# Substitutions in a nanobody against a Pseudomonadota transporter

Target, a Pseudomonadota transporter or one domain of it: MFRFTAQQAGLLAALSFAASAAFAAGDEAIATDRPDFVESSNVVGRSRIQVETSALLERDGSGSGGARSRVLSMPTLLRIGAGDAFELRVETDGRGIAHARDASGQRSTQAAWNDTAVGLKWHAADGGGVAPSVGVLLHADLASGSQAVRGQGVRPSLRVVGEWEFDGGYSLGVMPGVGVERNEDGRRYRYGILGLVVGKELGENLRGFAELALPKIARVRDGGTEATLDVGVAWLLSDSVQLDTMLARGLNRRTPDLAWTIGLSFKY

Starting nanobody: QLQLVESGGGLVQAGGSMRLSCAASRNFSSYSVGWHRQAPGKQRELVAKILSDNIDYADSVKGRFTISRDNTKNTVYLQMNSLKVEDTAVYYCAAMNWRTGITKWGQGTQVTVSS

The site spans target strands bearing E163, E165, F166, E201, R207 and L236, and loops bearing A29, D167, E204 and D239. Numbering is sequential along each chain, not by an antibody scheme. Every structure and binding outcome here is a prediction, with no measurement behind it.

Each variant is made from and compared with the incumbent, the best design so far.

## W98→Y

Problem: How does a smaller aromatic residue fare here in CDR3?

Solution: The predicted effect is negative. W98 hydrogen-bonds to the target's E204 backbone and rests against N205, L206, R207 and L236. The tyrosine variant cannot be placed reliably, perhaps because one ring covers too little of this patch.

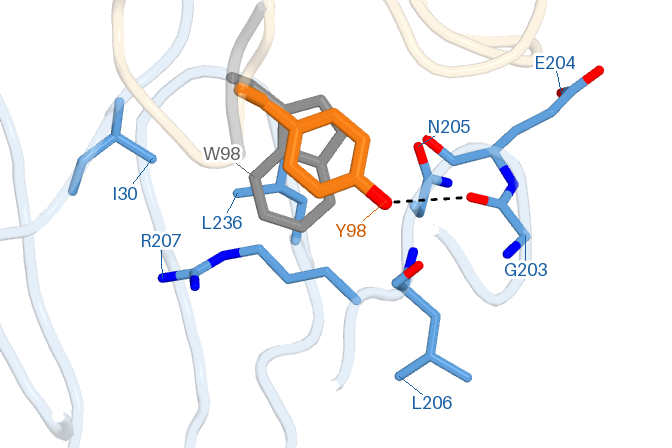
W98→Y near target E204, R207 and L236, with the old side chain gray, the new orange and target residues blue. Dashes in these pictures mark polar contacts in a single prediction; some don't hold up in repeat predictions, and the text doesn't count them.

## R26→Y

Problem: What follows when tyrosine replaces this CDR1 arginine?

Solution: Predicted binding gets a large boost, and the variant becomes the incumbent. A salt bridge to target D167 gives way to packing against F166 and D167, while binder Q1, S30 and Y31 gain contacts. A ring may suit F166's aromatic surface better than a flexible, charged chain does.

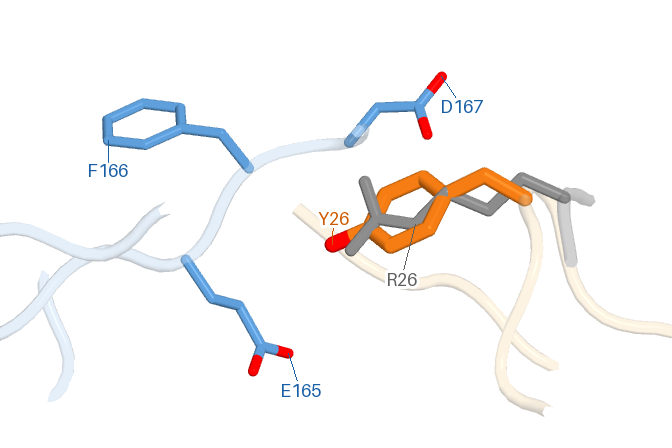
R26→Y beside target E165, F166 and D167.

## I102→T

Problem: What does a small, polar threonine do in CDR3?

Solution: It is predicted to diminish binding sharply. I102 lies across target S133, E163 and E165, whereas threonine only hydrogen-bonds to N42. That bond apparently cannot repay the lost packing.

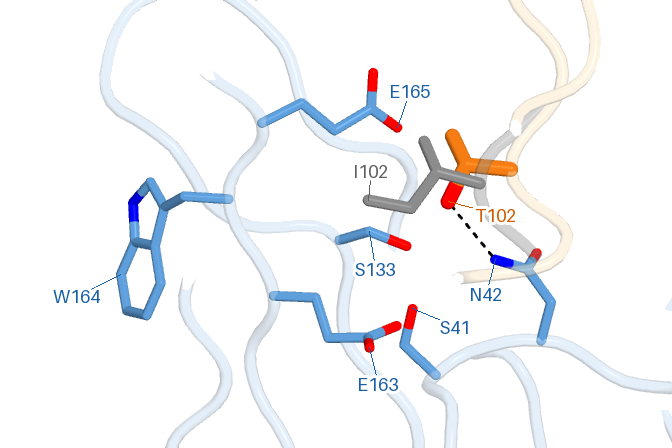
I102→T near target N42, S133, E163 and E165.

## S52→F

Problem: How does a phenyl ring in CDR2 compare with serine?

Solution: The predicted effect is neutral, so the incumbent keeps S52. Serine only grazes target E204, while phenylalanine leans on E204 and N205. Covering these polar residues with a nonpolar ring may be worth little.

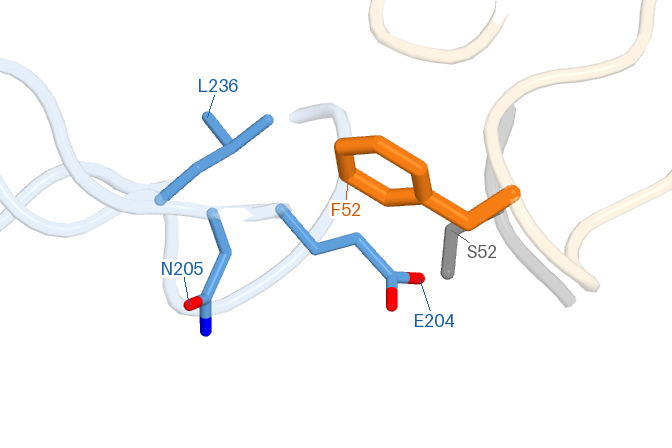
S52→F beside target E204, N205 and L236.

## Y26→Q and S30→H

Problem: What comes of placing glutamine and histidine in CDR1?

Solution: The predicted effect is strongly negative. Q26 loses target F166 and merely brushes D167. H30 still meets target E201 but lacks serine's hydrogen bond to it and its packing on E204. Either substitution could be responsible.

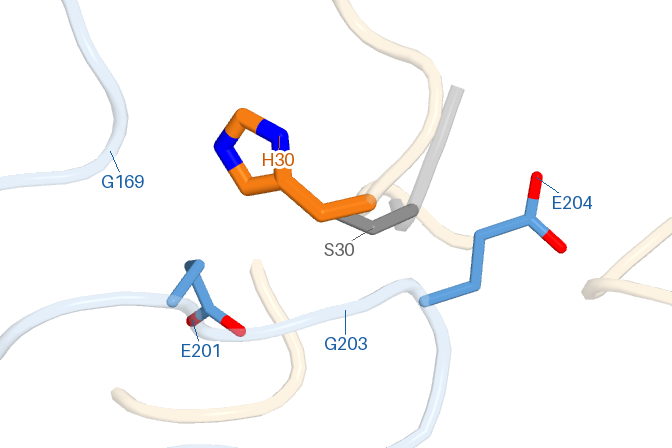
S30→H near target E201 and E204.

## Y26→R and N54→D

Problem: How do a positive charge in CDR1 and a negative one in CDR2 fare together?

Solution: They are predicted to diminish binding greatly. Y26 sits against target F166 and D167, and N54 skims D239, but the variant yields no trustworthy pose. Removing the ring reverses an earlier gain, and aspartate might also repel D239.

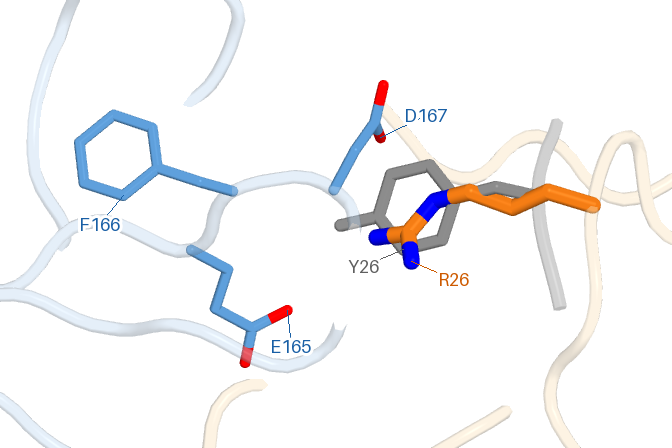
Y26→R with target E165, F166 and D167.

## I102→F

Problem: What happens when this CDR3 residue stays hydrophobic but turns aromatic?

Solution: Predicted binding diminishes steeply. Isoleucine fits against target S133, E163 and E165, while the phenylalanine variant has no dependable placement. A rigid ring may be the wrong shape for that space.

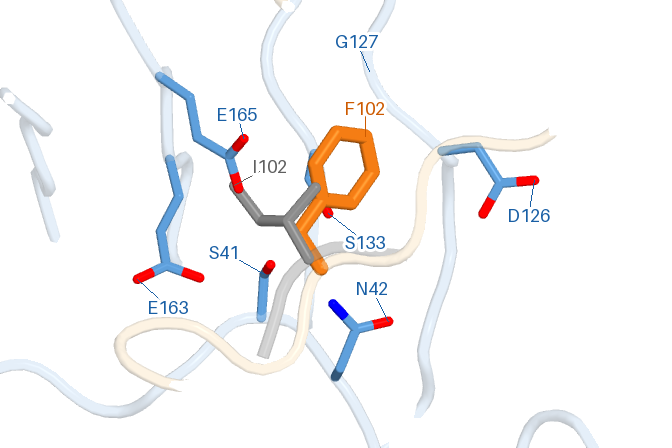
I102→F near target S133, E163 and E165.

## Y26→L

Problem: How does leucine compare with tyrosine in CDR1?

Solution: Its predicted effect is strongly negative. L26 hardly reaches target D167 and misses F166. Binder Q1 and Y31 lose contacts, although N71 and T100 gain hydrogen bonds. Hydrophobicity alone seems insufficient at position 26.

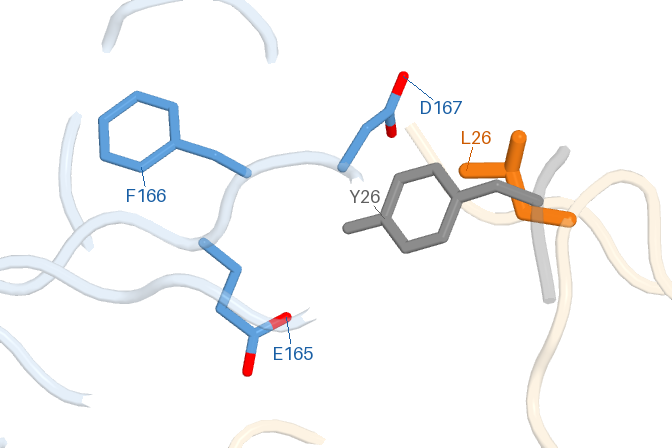
Y26→L beside target E165, F166 and D167.

## L51→H and S52→F

Problem: What do two neighbouring rings do in CDR2?

Solution: They are predicted to boost binding, and both enter the incumbent. L51 touches target L236 and D239, whereas H51 both packs against and hydrogen-bonds to D239. F52 rests on target E204. Binder K49 loses its salt bridge to D239, but binder D56 also ceases to crowd that like charge. Since S52→F alone is neutral, histidine probably supplies the gain, possibly with help from F52.

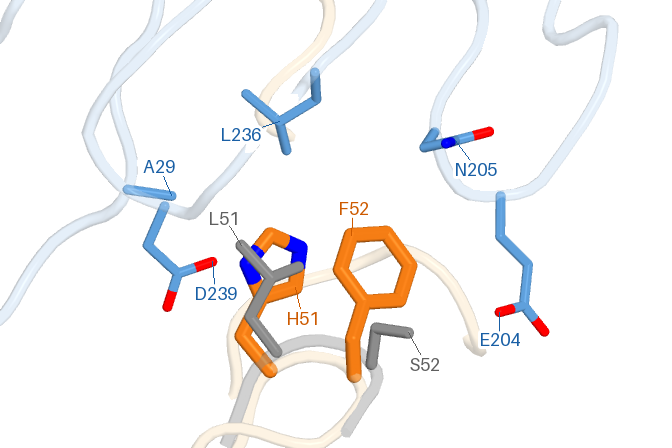
L51→H and S52→F near target E204, L236 and D239.

## N97→Y and W98→I

Problem: What if CDR3 carries its aromatic residue one position earlier?

Solution: Predicted binding is greatly diminished, and the pose shifts. Y97 trades a hydrogen bond to target E165 for packing on E165, S171 and E201 and a bond to the G169 backbone. Of tryptophan's partners, I98 keeps only target L236. The new contacts apparently fail to compensate.

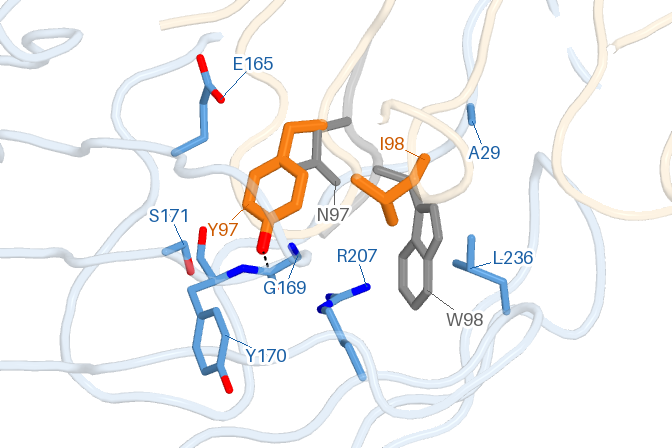
N97→Y and W98→I among target E165, S171, R207 and L236.

## H51→L and N97→G

Problem: How does leucine in CDR2 combine with glycine in CDR3?

Solution: The pair has a large negative predicted effect. L51 regains target L236 but loses the hydrogen bond to D239, and G97 loses the one to E165. Both acids give up a donor, and glycine may loosen the loop, though these costs cannot be separated.

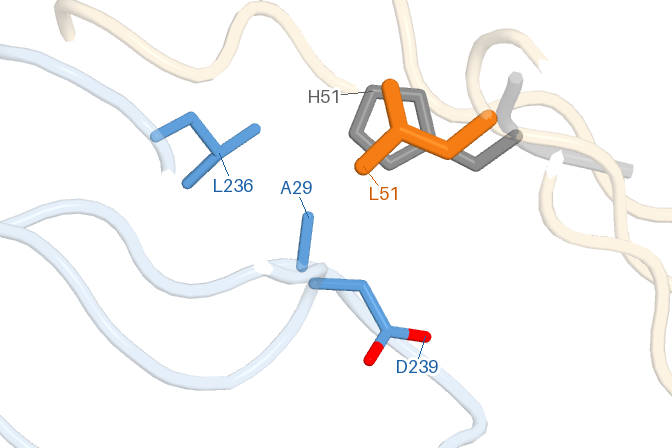
H51→L beside target A29, L236 and D239.

## W98→L and I102→Q

Problem: What results from leucine and glutamine in CDR3?

Solution: Binding is predicted to diminish markedly. L98 touches target A29 in place of tryptophan's broad patch and backbone hydrogen bond. Q102 keeps isoleucine's partners, which casts suspicion on position 98, but burying a polar amide could also be costly.

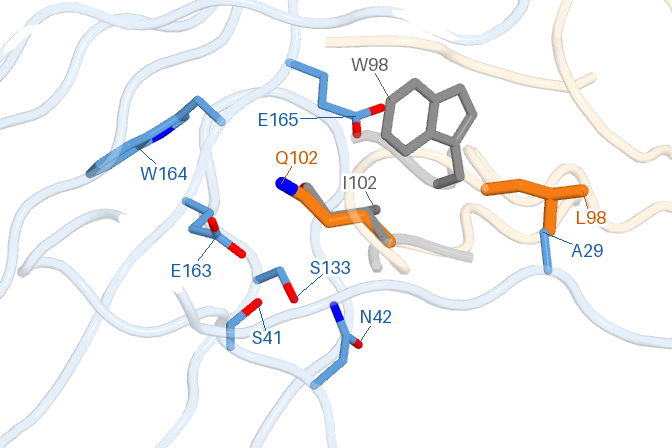
W98→L and I102→Q near target A29, S133, E163 and E165.

## I102→Y

Problem: How does a hydroxyl-bearing ring fare at this CDR3 position?

Solution: The predicted effect is strongly negative. Y102 keeps target S133 and E165 and exchanges E163 for G127. Binder Y31 stops packing against E165, but other contacts appear, so contacts alone do not explain the size of the drop.

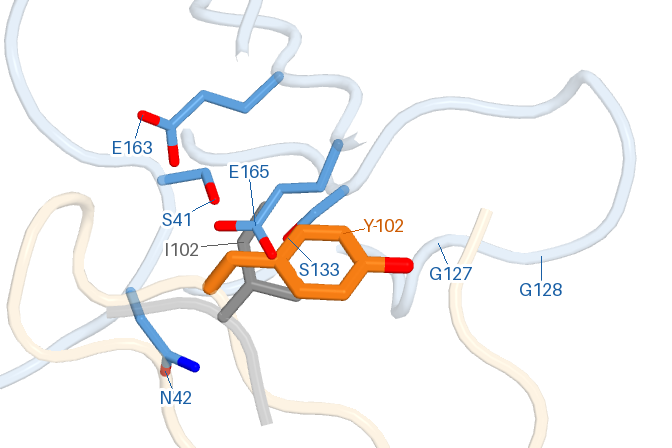
I102→Y near target G127, S133, E163 and E165.

## Y26→R and N54→D, alongside H51 and F52

Problem: What does this charged pair do in the present incumbent?

Solution: It diminishes predicted binding. R26 finds no lasting partner in place of target F166 and D167, and binder Y31 loses its hold on target E165. N54 hydrogen-bonds to target D239 in this incumbent, so D54 turns a bond into a likely repulsion.

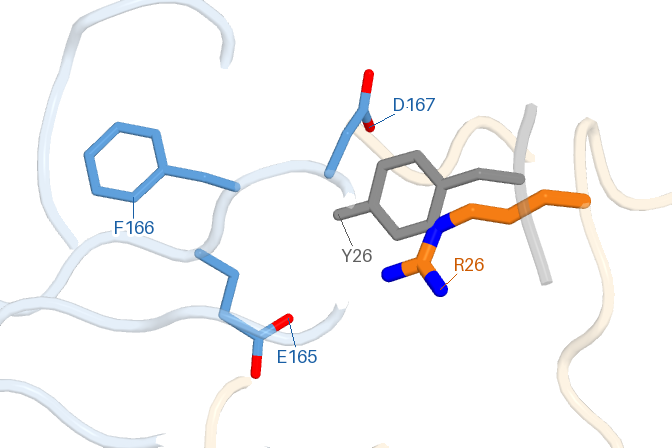
Y26→R beside target E165, F166 and D167.

## S32→L and F52→G

Problem: What happens when CDR1 gains bulk and CDR2 sheds it?

Solution: The predicted effect is positive, and both substitutions are carried forward. S32 scarcely meets target D27 and A29, while L32 settles against E28 and A29. G52 gives up most contact with target E204, and binder S30 regains its hydrogen bond to E201. Leucine's added packing is a plausible cause, but no variant isolates it.

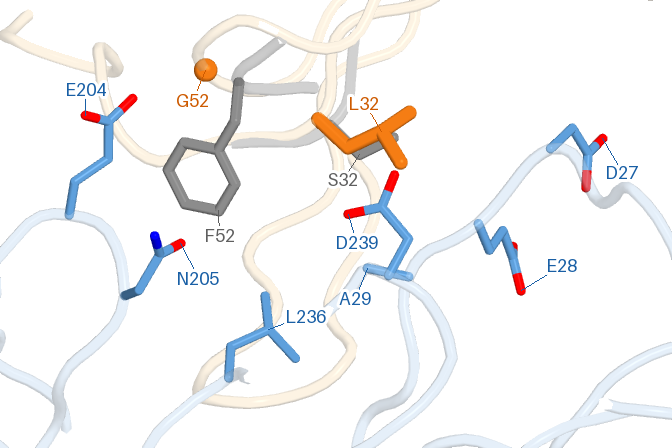
S32→L and F52→G near target E28, A29 and E204.

## N97→F and G101→L

Problem: How does CDR3 respond to two larger, hydrophobic residues?

Solution: Predicted binding diminishes severely. In the incumbent, N97 hydrogen-bonds to target E165 and the G101 backbone to target N42. The variant's pose is too uncertain to read, but phenylalanine's side chain cannot donate such a bond, and leucine may strain the loop.

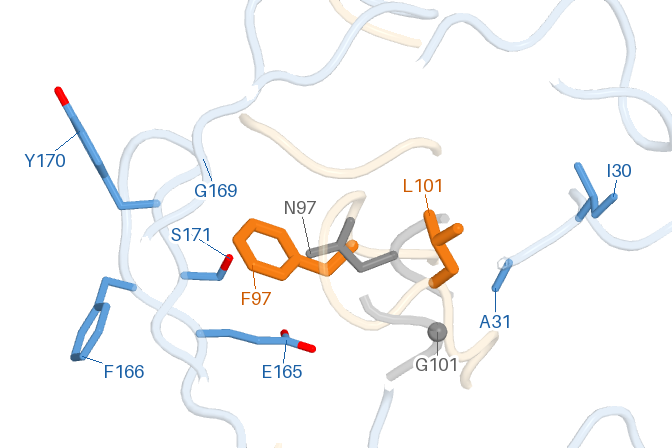
N97→F and G101→L near target I30, A31, E165 and S171.

## The resulting design

The overall best carries R26→Y, S32→L, L51→H and S52→G. It has a confidently modelled interface and is predicted to bind far better than the start.

Its sequence: QLQLVESGGGLVQAGGSMRLSCAASYNFSSYLVGWHRQAPGKQRELVAKIHGDNIDYADSVKGRFTISRDNTKNTVYLQMNSLKVEDTAVYYCAAMNWRTGITKWGQGTQVTVSS

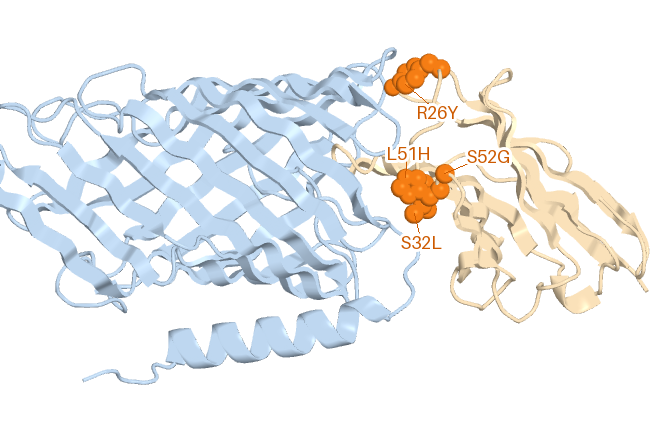
The whole final complex, with the target pale blue, the binder pale orange and side chains that differ from the start as orange spheres.

## What this target wants

In CDR1, the predictions favor tyrosine at 26, against target F166 and D167, over arginine or leucine. In CDR2, they favor a hydrogen-bonding histidine at 51 facing target D239. Leucine at 32, on target E28 and A29, does well together with glycine at 52, where bulk appears dispensable.

In CDR3, they favor tryptophan at 98 across target E204–R207 and L236, and compact, nonpolar isoleucine at 102 over S133, E163 and E165. N97 and G101 also seem worth keeping for their hydrogen bonds, though that evidence comes only from paired substitutions.

The predictions argue against smaller residues at 98, aromatic or polar ones at 102, and probably an acid at 54 beside target D239.